Target, a tetratricopeptide repeat protein from Actinomycetes: MSTDEPTMADIAAAAQAGRDGRRAEARERLTSLWERLGPDGDPLDRVTVAHFLADLQDDAREELAWDERALAAVADLTDDRAQQEHAGLRVRGFLPSLHLNLADVHRRLGDEPAAREHLAAAEAASGDLPDGDYGDLVRSGLAHVRTALEAGSTDPLPTAP

Starting minibinder: MKKFRLEYGRSLLPNEYEEVKRFIEEQPDSPDKETAVKALEQYASARTINQYWAAAIMLNVVLERLQ

Predicted starting complex, target first:
């Protein structure tokens, strides 16, 4: 019997190391958690770990790979599972931010067609954004990525989405 | 018993924030209380999607332990 199954508490603690400036430690711990979860692990945990790992990469191609894994993991997540975490949470609620991240990383890598596809997907799902500061951050990120794409810029945004 | 659980990606309303803050302040000193104070500060000061998500997750973890 294994009581070593990764938990959201383990994920949160690893992410906190990154917030404290210990990025390499956070990457190692989250990578270990990802591998322990495995392909059949809890989809919400997998989405969360992959999402945080993407943010911790210095290399945009590695960031892209983790963003793709996060989006793929959300396909295994059901509304029923999400609602176990919070009654108001829905699978579609993850889509704006996941697609925004993919749009931005593809833009920085020079893949304008992929960036535009993900930006459109993020905008199409934006009606699922909650009101408030979080939704404002996502909506602001969408506008910034759109402006950068229209300018042909591959430069990092002042604030990453 | 009132149970605090933050949605990922939704801001607490001002009254909800004050209720959570008051609950944390009333707790006995503990490592979980210290973590909750830090997570609430990070939640209030988040400037990126990932910072917001991480703060909310950590806060939920420690609030569950304190409740």
């Amino acid at each position: 019997m294994s009581t070593d199954e990764p938990t959201m508490a383990d994920i949160a603690a690893a992410a906190q190391a990154g917030r404290d400036g210990r990025r390499a430690e956070a990457r190692e711990r989250l990578t270990s958690l990802w591998e322990r979860l495995g392909p059949d692990g809890d989809p919400l945990d997998r989405v969360t770990v992959a999402h945080f790992l993407a943010d911790l990469q210095d290399d945009a191609r590695e960031e892209l790979a983790w963003d793709e894994r996060a989006l793929a993991a959300v396909a295994d997540l059901t509304d029923d599972r999400a609602q176990q975490e919070h009654a108001g949470l829905r699978v579609r609620g993850f889509l704006p931010s996941l697609h925004l991240n993919l749009a931005d990383v593809h833009r920085r890598l020079g893949d304008e067609p992929a960036a535009r596809e993900h930006l459109a997907a993020a905008e199409a799902a934006s009606g699922d954004l909650p009101d408030g500061d979080y939704g404002d951050l996502v909506r602001s990120g969408l506008a910034h990525v759109r402006t950068a794409l229209e300018a042909g810029s591959t430069d990092p945004l002042p604030t990453a989405p | 018993m009132k149970k605090f659980r933050l949605e990922y990606g939704r801001s607490l309303l001002p009254n909800e924030y004050e209720e959570v803050k008051r609950f944390i302040e009333e707790q006995p000193d503990s490592p979980d209380k210290e973590t909750a104070v830090k997570a609430l500060e990070q939640y209030a000061s988040a400037r990126t999607i990932n910072q917001y998500w991480a703060a909310a997750i950590m806060l939920n973890v420690v609030l569950e332990r304190l409740q």

All structures and binding outcomes described here come from computation, not measurement.

## Variant 1: Y52I and R65F

Introducing Y52I and R65F into the starting design, the initial template, is predicted to destabilize the complex. In the template, both positions lie in binder helix 3, where Y52 rests against target D133 and Y134 and R65 only grazes target A9. The variant cannot be placed reliably on the target. Losing the broad tyrosine ring is the likelier cause, although the substitutions are not separated.

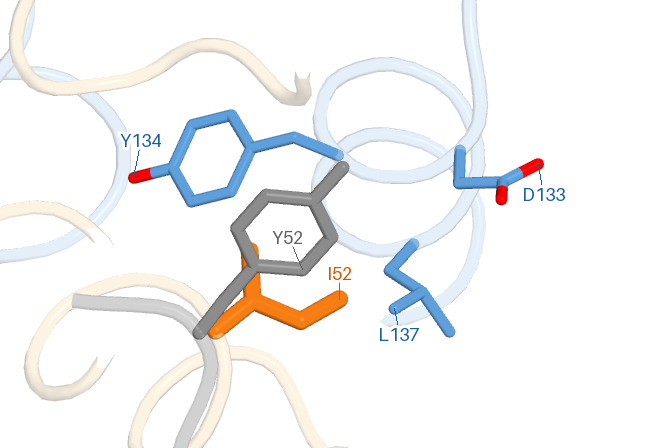
Binder Y52I near target D133, Y134 and L137, with the old side chain in gray, the new one in orange and target residues in blue. Only one of the repeated predictions is pictured each time, with dashes for its possible hydrogen bonds; the description keeps to bonds found in a majority of the models.

## Variant 2: N50A and M58K

With N50A and M58K, both in helix 3, computed binding goes down. Binder N50 normally hydrogen-bonds to target H51 and touches D55, while binder M58 lies against target A12 and Q16. No dependable binding mode emerges. Alanine cannot form the side-chain hydrogen bond, and lysine brings charge to an uncharged patch, so either could be responsible.

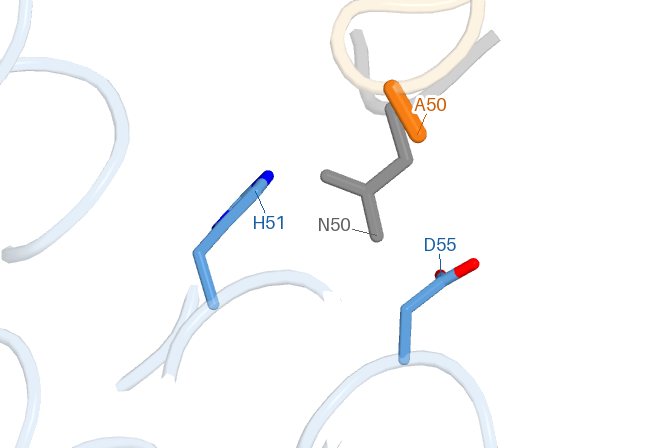
Binder N50A with target H51 and D55.

## Variant 3: R5Y and G9I

The loop substitutions R5Y and G9I leave predicted affinity about the same, and neither is kept. Binder Y5 still touches target H86 but lacks the arginine's salt bridge and hydrogen bonds to target E85 and H86. Binder Y8 also loses its hold on target E85 and L89. Meanwhile, I9 packs against target G93 and Y134 where glycine made little contact, which may offset these losses.

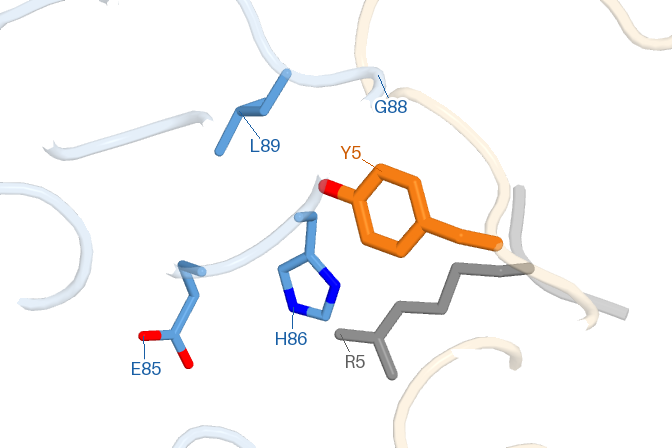
Binder R5Y with target E85, H86, G88 and L89.

## Variant 4: G9W and S11Y

Computed binding is essentially unchanged by G9W and S11Y, so the template stands. In the binder loop, W9 covers target L89, G93, F94 and Y134, a largely nonpolar surface suited to an indole ring. Binder Y11 leans on target D133 but gives up the serine's hydrogen bonding to the backbone of D133 and Y134. The gain and loss plausibly cancel.

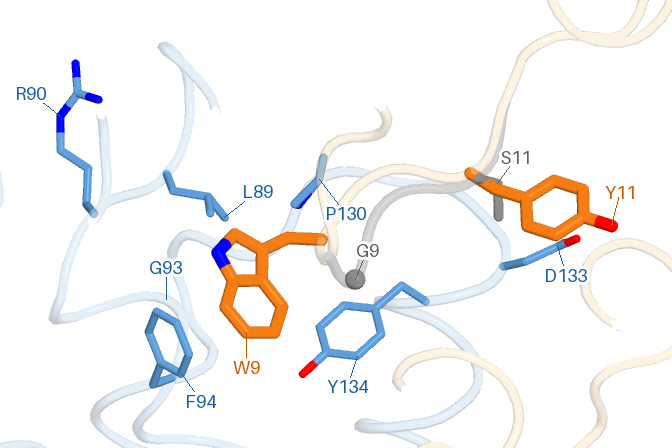
Binder G9W and S11Y with target residues including L89, G93, F94, D133 and Y134.

## Variant 5: R47W and W53S

When R47W is combined with W53S, predicted affinity decreases. Binder R47, in the loop before helix 3, only skims target L137 and T159, whereas W53, in the helix, sits against target H51, F52 and F94. The variant's placement is uncertain. Serine is far too small to replace tryptophan among these rings, making W53S the more probable cause.

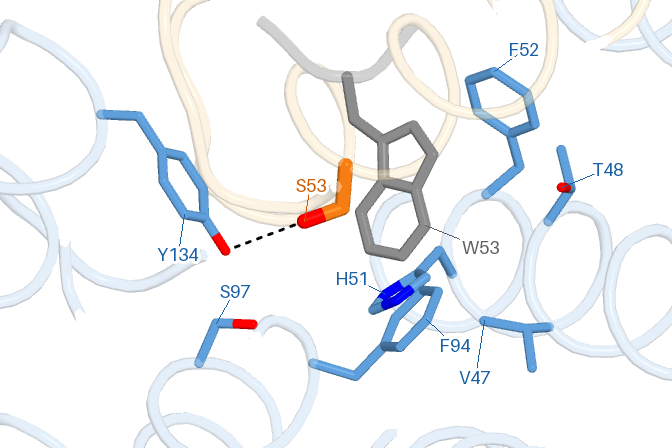
Binder W53S with target residues including T48, H51, F52 and F94.

## Variant 6: Y8F and Y52V

The pair Y8F and Y52V is predicted to destabilize the complex. Binder Y8 hydrogen-bonds to target E85 and touches L89, and phenylalanine lacks its hydroxyl. Valine removes the ring that binder Y52 lays against target D133 and Y134. No reliable pose is available, but the parallel with variant 1 suggests that a branched aliphatic residue suits position 52 poorly.

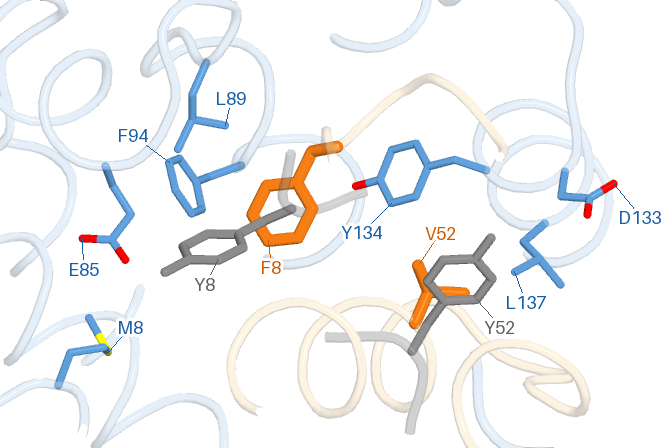
Binder Y8F and Y52V with target residues including E85, L89, D133 and Y134.

## Variant 7: Q42M and V61D

With Q42M and V61D, computed binding goes down sharply. Binder Q42, in helix 2, hydrogen-bonds to target Q16 and touches R19, while binder V61, in helix 3, packs against target A9. The variant has no trustworthy pose. Methionine forfeits the amide's hydrogen bonding, and aspartate would press a charge against a methyl group, so both may be costly.

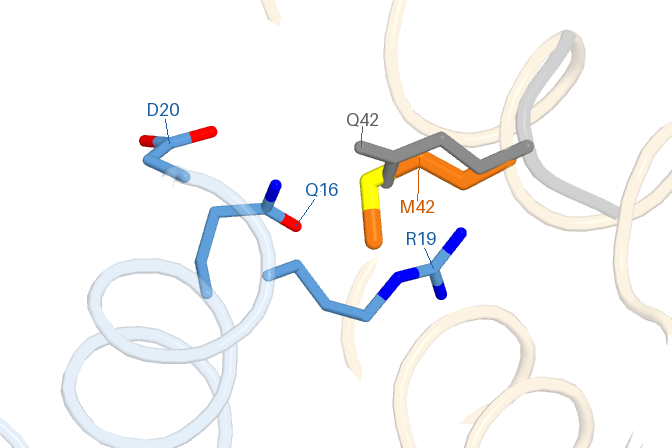
Binder Q42M, overlaid on the template's pose, with target Q16, R19 and D20.

## Variant 8: N50Y and I57L

Together, N50Y and I57L are predicted to stabilize the complex, and this variant becomes the template. Binder Y50 trades the asparagine's hydrogen bond to target H51 for one to the backbone of A15, and its ring lies against target A15, G18, R19, F52, D55 and L56. Binder L57 retains the isoleucine's contacts with target M8, A12 and F52 and adds I11.

Elsewhere, binder S45 and Q51 gain hydrogen bonds to target R19, and binder W53 to target Y134, while binder Y8 loses its bond to target E85. The tyrosine's fuller fit probably matters most, though neither substitution is tested alone.

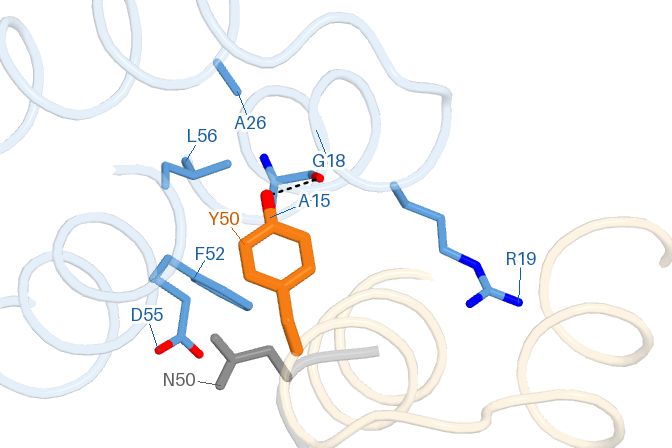
Binder N50Y with target residues including A15, G18, R19, F52, D55 and L56.

## Variant 9: R47V and Y50L

Predicted affinity decreases with R47V and Y50L. Binder position 47 remains peripheral, near target L137. Binder L50 packs against target H51, F52 and D55 but no longer reaches A15, G18, R19 or L56, and the hydrogen bonds from binder Q51 and W53 disappear. Hydrophobicity alone seems insufficient at position 50, where tyrosine also supplies length and a hydroxyl.

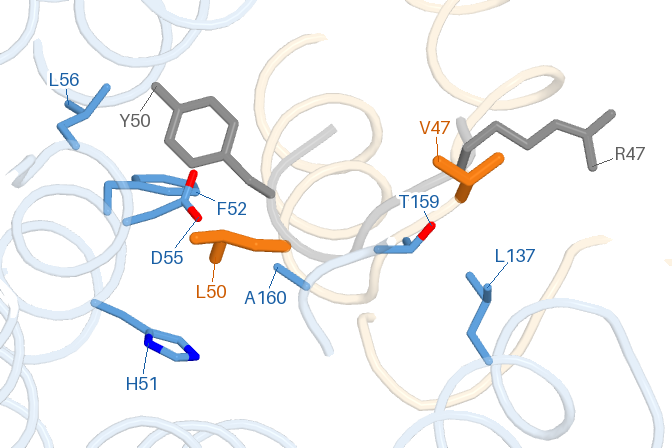
Binder Y50L and R47V with target residues including H51, F52, D55 and L137.

## Variant 10: Y52W and R65Y

Substituting Y52W and R65Y is predicted to destabilize the complex substantially. Template Y52 rests on target Y134, and binder R65 scarcely meets target A9. The variant cannot be positioned with confidence. Tryptophan may be too bulky here, which would mean that aromaticity alone is not enough, but an effect of R65Y cannot be excluded.

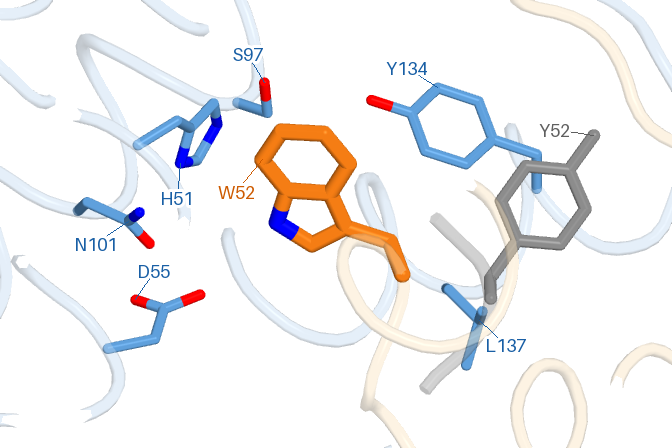
Binder Y52W, overlaid on the template's pose, with target residues including H51, S97, Y134 and L137.

## Variant 11: L57D and R65E

For L57D with R65E, computed binding goes down steeply. Binder L57 occupies a hydrophobic patch formed by target M8, I11, A12 and F52, while binder R65 is marginal to the interface. No credible pose results. Burying a carboxylate in that patch would strip its water without offering a countercharge, so L57D probably dominates.

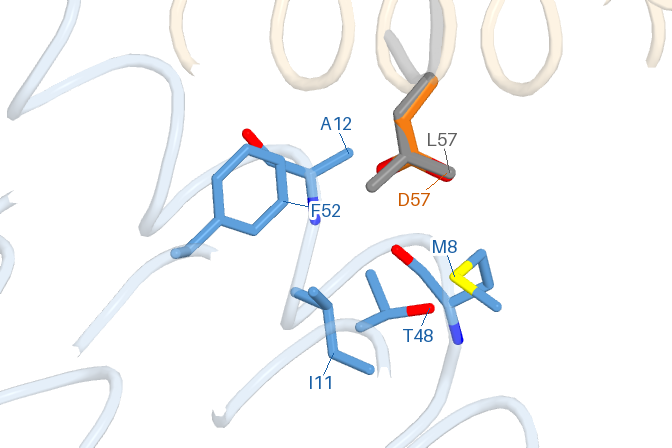
Binder L57D, overlaid on the template's pose, with target M8, I11, A12, T48 and F52.

## Variant 12: Q42D and Q51E

With Q42D and Q51E, predicted affinity increases, and both are carried forward. The binder's glutamines, in helices 2 and 3, already contact target R19, and the acids replacing them each form a salt bridge with it. Binder Y8 also gains a hydrogen bond to target S97.

Charge complementarity appears to outweigh several drawbacks. Binder position 42 loses its hydrogen bond to target Q16, binder W53 leaves target Y134, and binder R5 approaches the like-charged target R90.

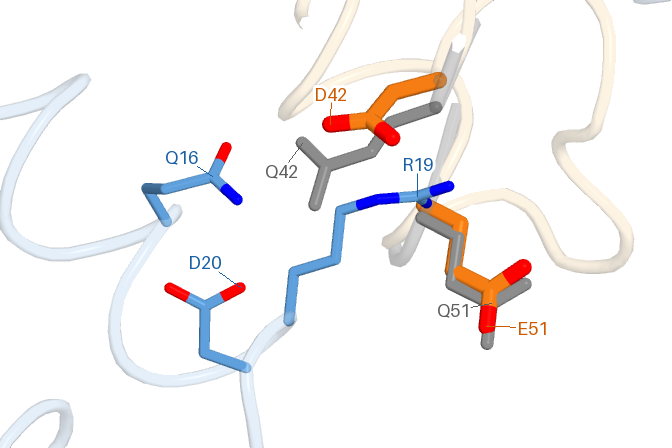
Binder Q42D and Q51E with target Q16, R19 and D20.

## Variant 13: R5Y and Y52H

Computed binding goes down with R5Y and Y52H. Binder Y5 touches target H86 and removes the like-charge pairing with R90. Binder H52 keeps the tyrosine's contacts with target Y134 and L137, although binder E51 loses its backbone hydrogen bond to target R19. These small differences do not clearly explain the result. Since R5Y is tolerated in variant 3, on an earlier template, suspicion falls on the smaller, more polar histidine.

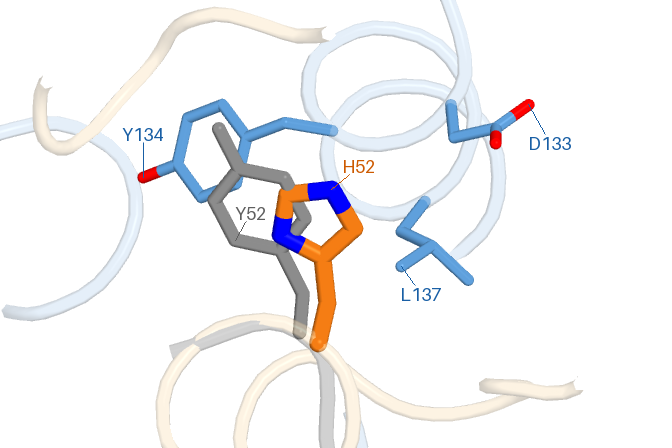
Binder Y52H with target D133, Y134 and L137.

## Variant 14: Y8L and G9T

The loop substitutions Y8L and G9T are predicted to stabilize the complex, giving a new template. Binder L8 largely withdraws from target G93, F94 and Y134 and lacks the tyrosine's hydrogen bond to S97. Binder T9 takes over that surface, also reaching target L89.

Binder R5 moves away from target R90 and regains its salt bridge to E85 and backbone hydrogen bond to H86, while binder S11 and Y52 lose contact with target G132 and L137, respectively. Because I9 and W9 also pack here without a net gain in their variants, the benefit may lie in reseating the whole loop.

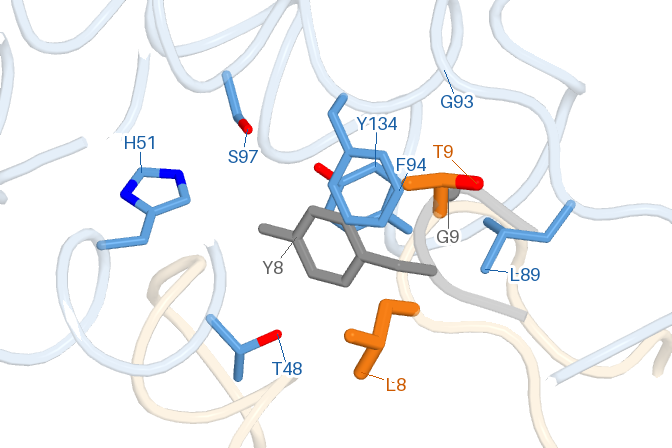
Binder Y8L and G9T with target residues including L89, G93, F94, S97 and Y134.

## Variant 15: E7F and A54E

Predicted affinity decreases markedly with E7F and A54E. Binder F7 touches target H86 and G88, just as glutamate does. In helix 3, binder E54 adds a salt bridge to target R19 but occupies the alanine's spot against target A15 and F52. Binder I49, Y50 and V61 lose contact with target Y134, G18 and M8, respectively. A larger, charged residue probably crowds this nonpolar site at a cost the salt bridge cannot repay.

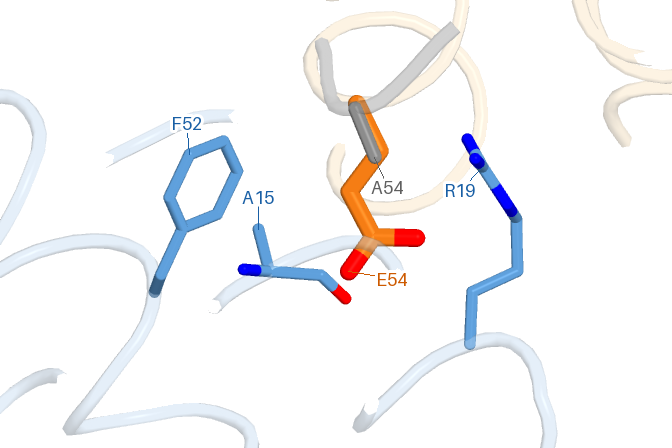
Binder A54E with target A15, R19 and F52.

## Variant 16: L6I and R47E

L6I and R47E make little difference to computed binding and are not retained. Binder I6 gives up the leucine's faint contact with target H86, and binder R5 loses its backbone hydrogen bond there. Binder E47, like arginine, merely brushes target L137 and T159. Tolerance of this charge reversal fits a loop position at the interface's edge.

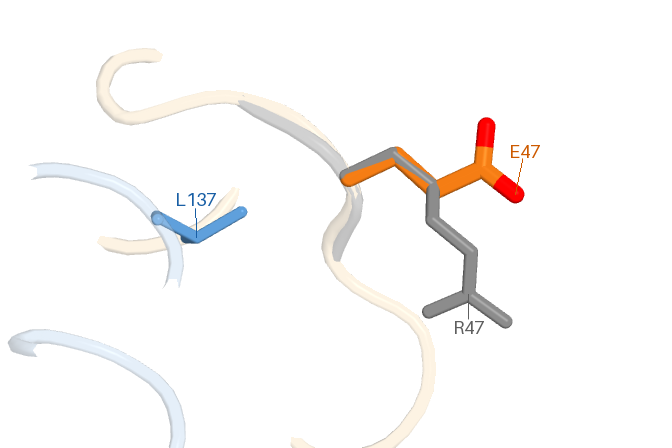
Binder R47E with target L137.

## Variant 17: Y52E and A55I

Combining Y52E with A55I is predicted to destabilize the complex severely. Binder E52 still touches target Y134, whereas binder I55 loses the alanine's slight contact with target R19. The binder shifts, bringing Y50 against target H51 and V61 against target A12, but breaking the salt bridge from binder R5 to target E85 and pulling binder T9 off target L89 and F94. Either a charge replacing the ring or extra bulk in helix 3 could drive this displacement.

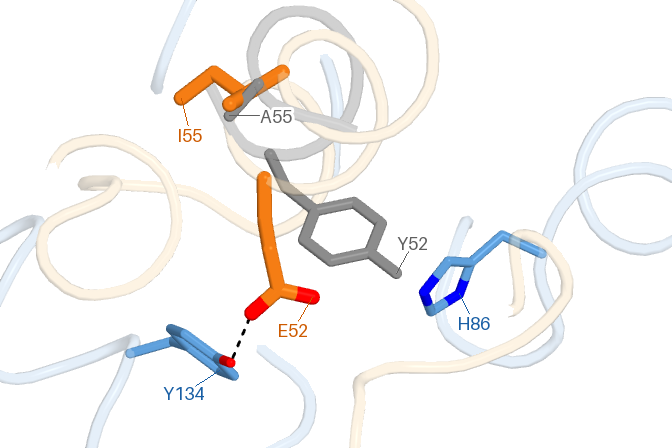
Binder Y52E and A55I with target H86 and Y134, the template overlaid on the new pose.

## Final design and target preferences

The best design is variant 14, which carries Y8L, G9T, Q42D, N50Y, Q51E and I57L. Its interface is modelled with confidence, and its predicted affinity is far higher than that of the starting design.

Final sequence: MKKFRLELTRSLLPNEYEEVKRFIEEQPDSPDKETAVKALEDYASARTIYEYWAAALMLNVVLERLQ

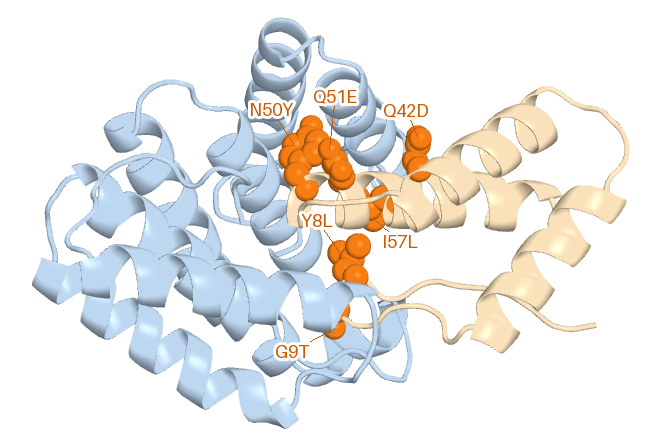
The final complex, with the target in pale blue, the binder in pale orange and side chains differing from the start as orange spheres.

The predictions favor an interface built on binder helix 3, although paired substitutions make each assignment an inference. Tyrosine at 50 reaches the backbone of target A15, tryptophan at 53 meets target H51, F52 and F94, and tyrosine at 52 rests on target Y134. Position 54 appears to need a small residue, while I49, L57, M58 and V61 supply nonpolar packing.

Around this core, the predictions favor acids at binder 42 and 51 beside target R19, with binder K38 paired to target D20. In the loop, L8 with T9 is the preferred combination, accompanied by binder R5 at target E85 and binder S11 at the backbone of target D133 and Y134.

The changes to avoid are those accompanying lower computed binding: replacing binder Y52, shrinking Y50 or W53, and placing charge at 54, 57, 58 or 61, even where it creates a salt bridge.